# Substitutions in a nanobody designed against a Sphingomonas DUF1579 protein

The target was a DUF1579 domain-containing protein from an unclassified Sphingomonas, possibly a single domain of it.

Target sequence: MKPLLGRWEAEAVGPDGASTMQCTREFKPVLNGSYIQLSAVWVIGPNRQYEELALFGKGESGLIFHSYTSDGKRSNGVAASALDVDPHAIAFEADMPAGRARMVYWPAGDGAFFFAVESKTKKGWNRFMQHRYTPLPG

Starting nanobody sequence: QVQLQESGGGLVQAGGSLRLSCAASGYTSLFLFVGWYRQAPGKEREFVAAILYNGNLEYADSVKGRFTISRDNAKNTVYLQMNSLKPEDTAVYYCAAALGDNPGAAYWGQGTQVTVSS

In silico complex, binder last:
């Protein structure tokens, strides 16, 4: 996860096709370096935001994560391979009610990374979203 | 809170049409996806159609060309127009959505029954 450390921003068009939202992600070591914390923020209006806090740490078979969101939802997942996306991809898999999901990070050039969320299908993976995150100073 | 409410199901003869609606509330600008899944008796729930975060439309091969997904942003409602219906389209149809990057915490509607008679 070392390439993801730091603060990052993306600007995305929302599902309505008209709304623009600012997204930020911060990955930092916490708890004496035992975990990597993700803080994610989605600004969806003047006084509205959606927040996620996640911890990534060692599990029995590699990295695992636990995620908590500002709407009171929780999820967890495990590190996975995404070589079909990029040789340098960092990926995680989690269960969802309708099957298996994958969250994938890979280099986008110029110090940026892509982030995508995908679902498992019979033929591979169906991508729901893709954002391009650029570094923030600090 | 996200809430999803389906409507528009019913009984229709083969070759007929139905339009399903999914009225959504809460965090709708954050939907990672919003779409339709269906489950026939004795079968696994399967993907039908979705509007993805960037506005792209996806369809299962079995419905491509017959079903159209669309959205009315003013009403926060997603539609599934189902044409040329076949008996094999008989199922409970579920609206589903997830927020941000948390697909493991998807929201589901209660489902609406679609029955296609021969």
């Amino acid at each position: 996860m070392k390439p993801l450390l730091g603060r990052w921003e993306a600007e995305a068009v929302g599902p309505d096709g008209a709304s623009t939202m600012q997204c930020t992600r911060e990955f930092k070591p916490v708890l004496n370096g035992s975990y990597i914390q993700l803080s994610a923020v989605w600004v969806i209006g003047p006084n509205r935001q959606y927040e996620e806090l996640a911890l990534f740490g060692k599990g029995e078979s590699g990295l695992i994560f636990h995620s908590y969101t500002s709407d009171g939802k929780r999820s967890n997942g495990v590190a996975a391979s995404a070589l079909d996306v990029d040789p340098h991809a960092i990926a995680f898999e989690a269960d969802m009610p309708a099957g298996r999901a994958r969250m994938v990070y890979w280099p986008a050039g110029d110090g940026a990374f892509f982030f995508a969320v995908e679902s498992k299908t019979k033929k591979g993976w169906n991508r729901f979203m893709q954002h391009r995150y650029t570094p923030l100073p600090g | 809170q996200v809430q999803l409410q389906e409507s528009g199901g019913g009984l229709v003869q083969a070759g007929g049409s139905l339009r399903l609606s999914c009225a959504a509330s809460g965090y709708t600008s954050l939907f990672l996806f919003v779409g339709w899944y269906r489950q026939a008796p004795g079968k696994e729930r399967e993907f039908v159609a979705a509007i993805l975060y960037n506005g792209n439309l996806e369809y299962a091969d079995s419905v491509k060309g017959r079903f159209t997904i669309s959205r009315d942003n003013a009403k926060n409602t997603v539609y599934l127009q189902m044409n040329s219906l076949k008996p094999e389209d008989t199922a409970v149809y579920y609206c589903a959505a997830a927020l941000g990057d948390n697909p493991g915490a998807a929201y589901w509607g209660q489902g609406t029954q679609v029955t296609v008679s021969s």

Residues are numbered sequentially along each chain, not by an antibody scheme. All structures and effects were computed rather than measured, and may not reflect real binding.

The site comprised target strands and adjoining loops. The binder's CDR1 lay against a hydrophobic surface including target M21, W42, I44 and Y50, while CDR2 met the strand carrying F128. CDR3 reached target R25, D71, K73 and S75. Each round was built on, and compared with, the best design so far, termed the template.

## Round 1: Y53R/N102G

Modeling suggested that, upon Y53R/N102G, the binder lost much of its affinity. Binder Y53 had touched target G14, P15, M21 and M129 and hydrogen-bonded to H131 and the F128 backbone, while binder N102 had bonded to target S75. Glycine cannot make a side-chain bond, but without a reliable pose neither substitution could be singled out.

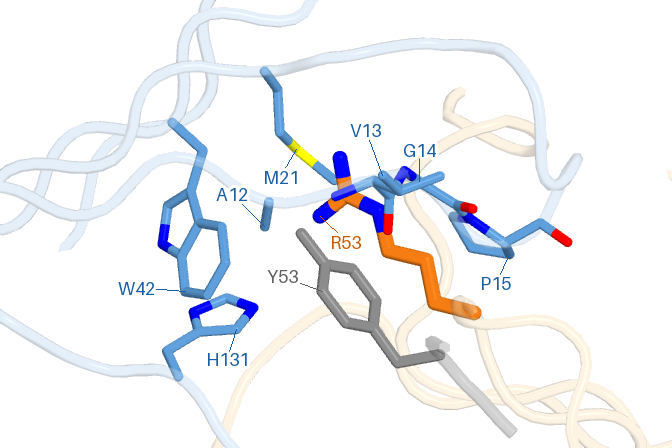
Y53R, overlaid on the template pose near target P15, M21 and H131, with the old side chain gray, the new one orange and target residues blue. Each close-up shows one of several predicted models, with close polar atoms joined by dashes; only those that persist from model to model count as bonds in the text.

## Round 2: L30P/L32E

L30P/L32E, when placed in the template, shifted predicted binding unfavorably and left the pose uncertain. Binder L30 had rested on target M21, W42, I44 and Y50, and binder L32 on target V117, F128 and M129. Proline may have distorted CDR1, and a carboxylate probably suited this nonpolar surface poorly.

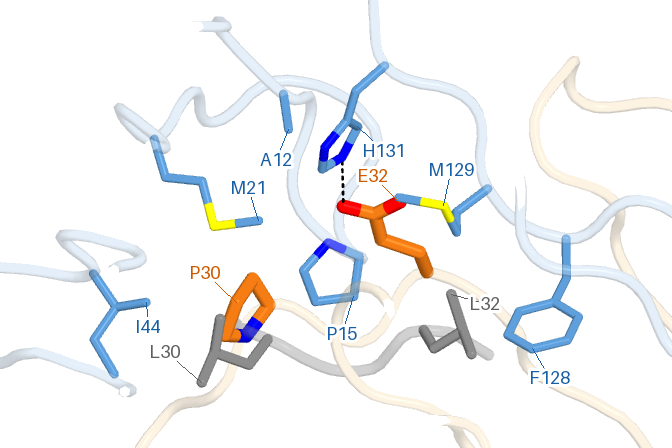
L30P/L32E beside target M21, I44, F128 and M129.

## Round 3: N54D/D101F

The N54D/D101F variant performed far worse than the template in the prediction, with no dependable placement. Binder N54 had lacked a stable contact, whereas binder D101 had formed a salt bridge with target R25 beside W42 and F115. Phenylalanine cannot pair with arginine's charge in that way, a plausible source of the loss.

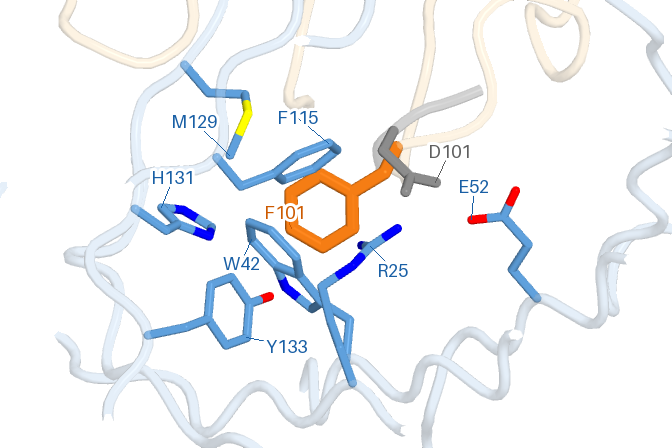
D101F among target R25, W42, E52 and F115.

## Round 4: G26A/L30R

Judged against the template, G26A/L30R conferred greatly diminished predicted binding, and no clear complex emerged. Binder G26 had only grazed target R48. Arginine at binder position 30 presumably brought charge into the hydrophobic patch around target W42 and I44, although alanine could also have strained the loop.

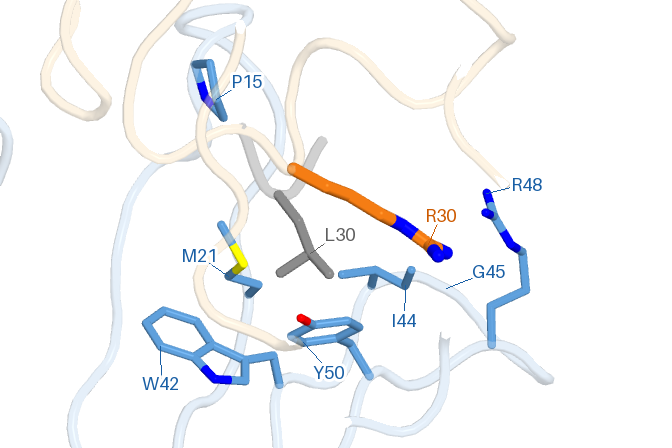
L30R, overlaid on the template pose, near target M21, W42, I44 and Y50.

## Round 5: G100D/Y107W

The G100D/Y107W variant was predicted to be a much weaker binder than the template, and could not be placed reliably. Binder G100 had lightly touched target W42 and M129, an unpromising setting for aspartate. Tryptophan also lacks the hydroxyl through which binder Y107, lying against target K73, probably bonded to D71.

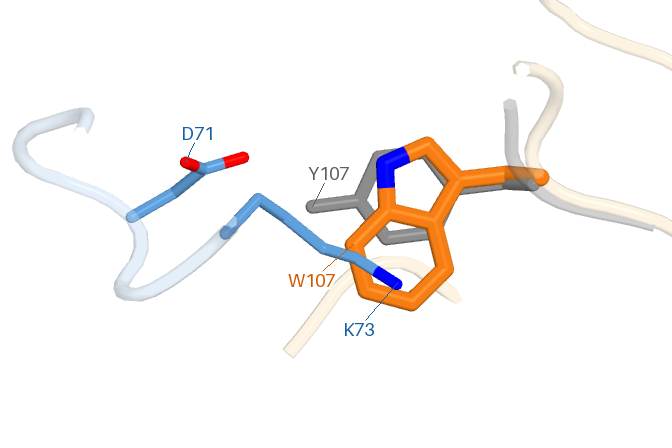
Y107W, overlaid on the template pose, beside target D71 and K73.

## Round 6: G100S/G104V

G100S/G104V was a large predicted setback, leaving no trustworthy pose. Both binder glycines had made only marginal contact, G104 with target S75 and D95 to P97. Those contacts explained little, though CDR3 may have needed glycine's compactness or backbone freedom.

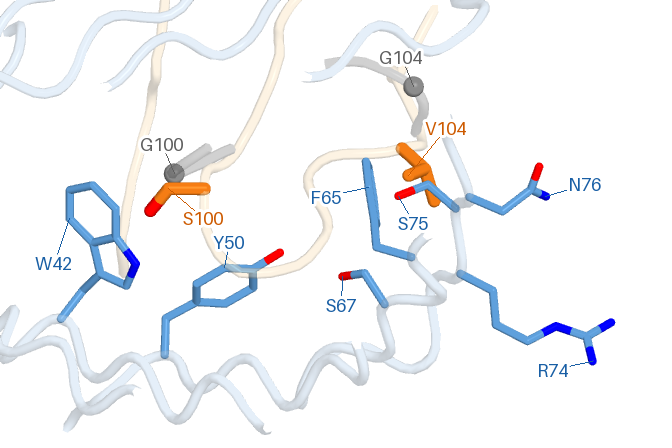
G100S/G104V, overlaid on the template pose, near target W42, Y50 and S75.

## Round 7: L32W/G100M/A105W

Upon L32W/G100M/A105W, modeled affinity fell sharply and the binding arrangement became uncertain. Binder L32 had fitted against target V117, F128 and M129, and binder A105 against target K73. Every substitution added bulk, so crowding was a reasonable inference.

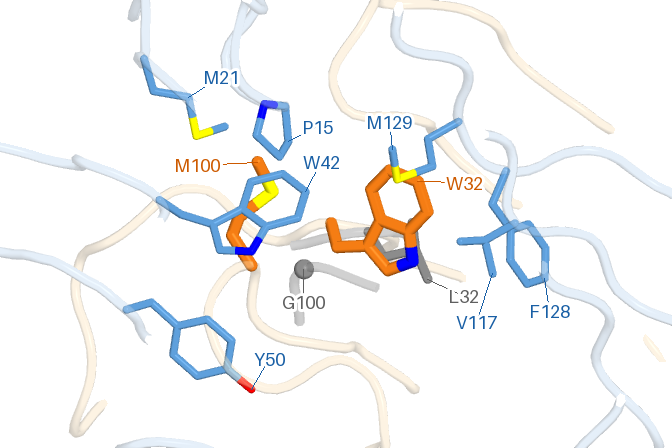
L32W/G100M, overlaid on the template pose, near target W42, V117, F128 and M129.

## Round 8: Y27D/F33L/N102D

Placed in the template, Y27D/F33L/N102D shifted computed binding unfavorably, without a convincing pose. The binder gave up rings that had met target I44 and Y50 (from Y27) and F128 (from F33). Aspartate at binder position 102, previously bonded to target S75, may also have brought unwelcome charge toward target E52.

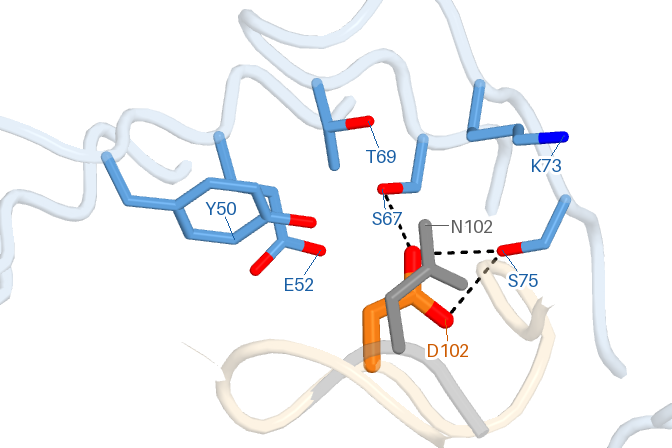
N102D near target E52, K73 and S75.

## Round 9: L52N/D101S/Y107W

The L52N/D101S/Y107W variant was predicted to perform worse than the template, and its placement was unresolved. Binder L52, which had leaned on target F128, became polar. The binder also lost the charge that paired with target R25 and the hydroxyl near target D71, and any of these changes could have contributed.

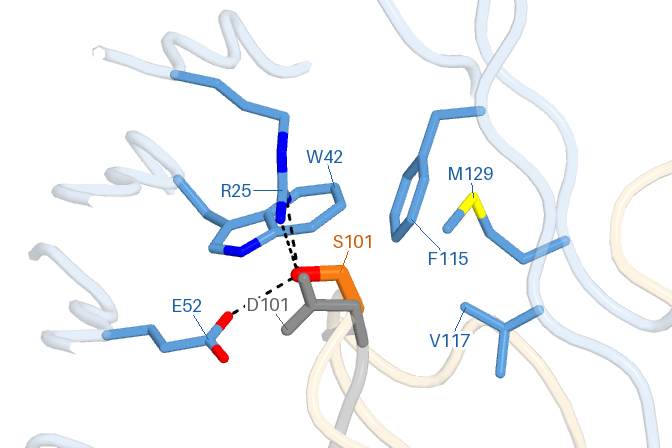
D101S near target R25, W42 and F115.

## Round 10: Y53H/L99Y

Relative to the template, Y53H/L99Y greatly diminished expected binding and yielded no firm pose. Histidine may have been too short to reproduce binder Y53's contacts with target M21 and H131. Tyrosine may equally have been too large where binder L99 had met target Y50.

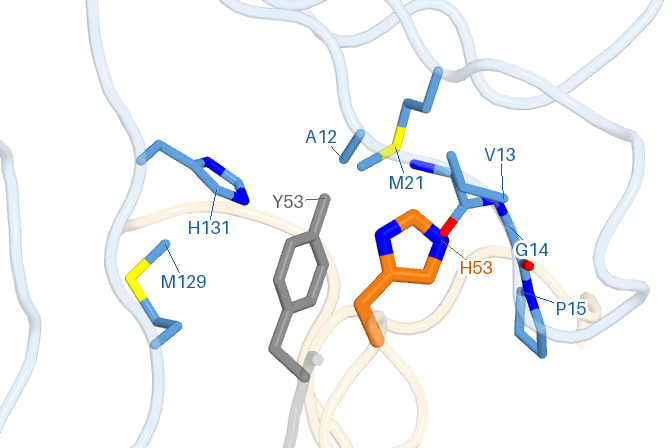
Y53H near target P15, M21 and H131.

## Round 11: T28M/Y53T

The T28M/Y53T variant was modeled as a far weaker binder than the template, with no credible complex. Binder T28 had merely brushed target P15. The likelier cause was the short threonine at binder position 53, which probably could not span target G14, M129 and H131.

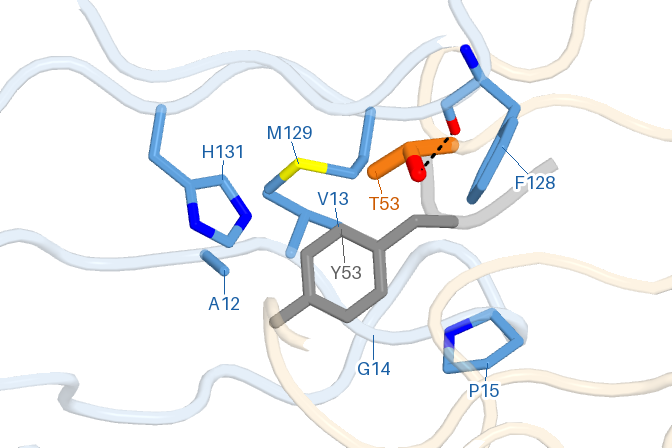
Y53T near target G14, M129 and H131.

## Round 12: F33Y/E58N

F33Y/E58N was a predicted improvement and became the template. Binder residue 33 moved from target F128 to M96 and P97, while binder residue 58 lost its faint touch on target N126. Elsewhere, binder N54 gained packing and a backbone hydrogen bond with target F128, and binder F47 reached target A98, although binder A105 left target K73. Closer pairing of CDR2 with the target strand may explain the gain, but neither substitution was tested alone.

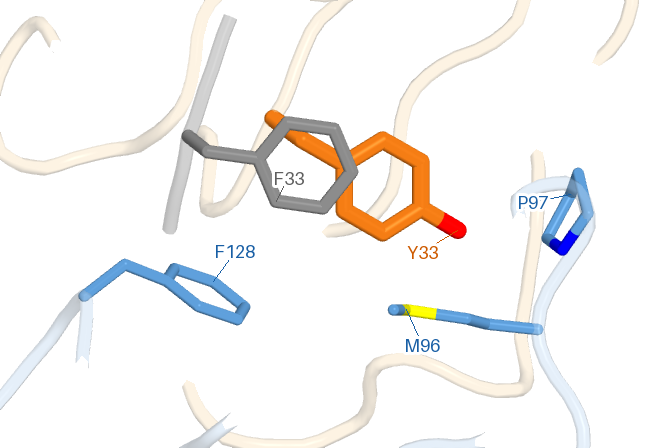
F33Y beside target M96, P97 and F128.

## Round 13: L52P/N54S/L99V

Modeling suggested that, upon L52P/N54S/L99V, the binder gained affinity, and all three substitutions were carried forward. Binder P52 still touched target F128, S54 kept the backbone bond to it with less packing, and V99 still met target Y50. Binder Y33 regained target F128, N56 bonded to target N126, and A105 returned to target K73. Binder Y53, however, lost its packing on target F128 and M129 and its bond to H131. Proline may have stiffened CDR2 in a shape suited to the strand.

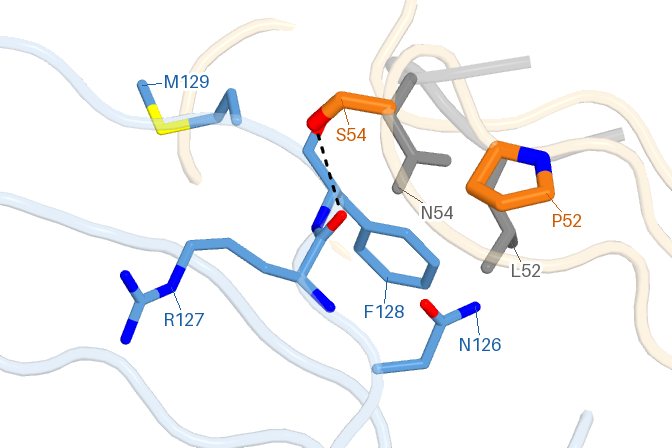
L52P/N54S along target N126 to M129.

## Round 14: T28M/N58L

T28M/N58L, when placed in the template, shifted predicted binding unfavorably. Binder M28 still only grazed target P15, while L58 gained packing on target N126 and F128. Binder Y27 exchanged target Y50 for R48, and binder N73 lost target D16. These losses may have outweighed the new packing.

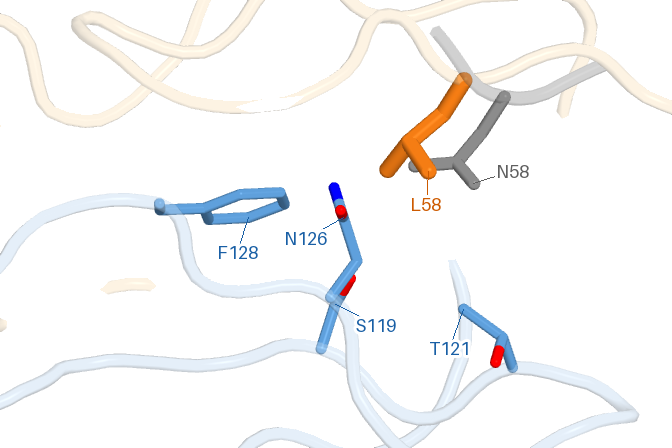
N58L near target T121, N126 and F128.

## Round 15: Y53D/Y107R

The Y53D/Y107R variant performed far worse than the template in the model, with no secure pose. Aspartate replaced the binder ring lying on target G14 and P15, possibly bringing like charge toward target D16. Arginine at binder position 107 might have paired with target D71, but also risked repulsion from K73.

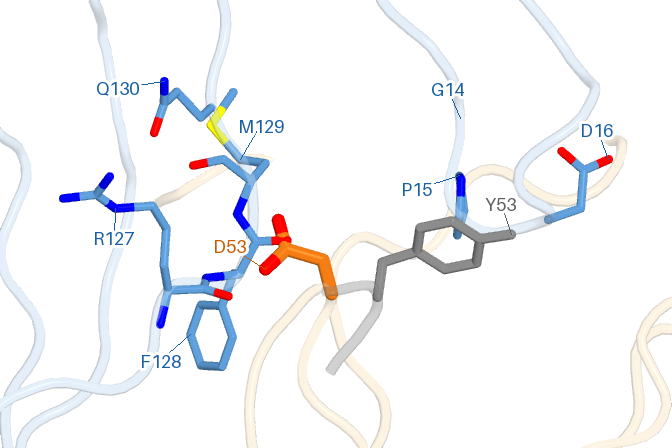
Y53D, overlaid on the template pose, near target G14, P15 and D16.

## Round 16: V34I/Y53R

Judged against the template, V34I/Y53R conferred improved predicted binding and was retained. Binder residue 34 made no stable contact before or after. Binder R53 kept target G14, gave up P15, and restored packing on M129 and hydrogen bonds to H131 and the F128 backbone. Binder N58 and R71 gained target N126 and P15, respectively, while binder N56 and A106 lost their contacts with target N126 and P97.

Arginine's long, polar-tipped side chain plausibly suited this site, though I34 may have helped indirectly. The loss with Y53R in round 1 may therefore have reflected N102G or the earlier CDR2 sequence.

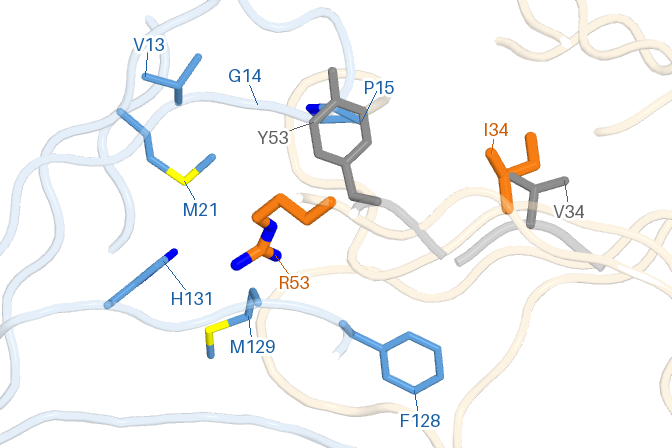
V34I/Y53R near target G14, F128, M129 and H131.

## The resulting design

The best design came from round 16 and carried F33Y/V34I/L52P/Y53R/N54S/E58N/L99V. Its interface was modeled with confidence, and it was predicted to bind far better than the starting nanobody.

Final sequence: QVQLQESGGGLVQAGGSLRLSCAASGYTSLFLYIGWYRQAPGKEREFVAAIPRSGNLNYADSVKGRFTISRDNAKNTVYLQMNSLKPEDTAVYYCAAAVGDNPGAAYWGQGTQVTVSS

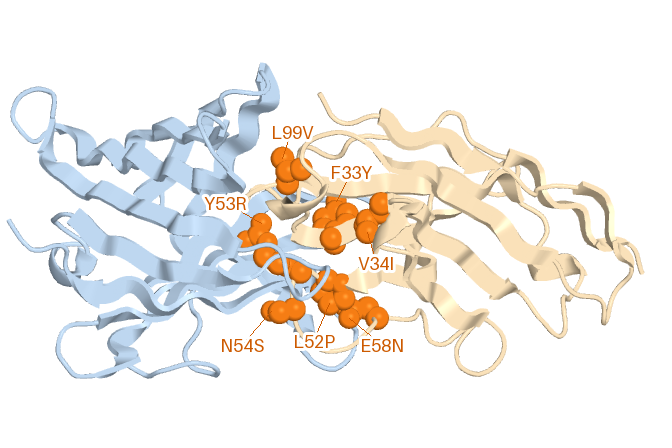
The whole final complex, with the target pale blue, the binder pale orange and side chains differing from the start as orange spheres.

## What the predictions favor

Because substitutions always came in groups, preferences at single positions remain inferences. The predictions favored nonpolar packing by binder Y27, L30 and L32 across target M21, W42, I44, Y50 and V117, with binder Y33 against target M96 and F128. In CDR2, they favored compact P52 and S54 flanking a long hydrogen-bonding residue at 53, so that the backbone paired with target F128 and the side chain reached H131. Binder N58 supplied a polar partner for target N126.

In CDR3, the favored pattern was a modest aliphatic residue at 99 against target Y50, D101 paired with target R25, N102 bonded to target S75, and Y107 bonded to target D71. Binder P103, never varied, lay against target M96, A101, M103 and V117. The predictions argued against charge at binder positions 27, 30 and 32, shorter side chains at 53, replacement of G100 or G104, and removal of the CDR3 salt bridge or hydrogen bonds.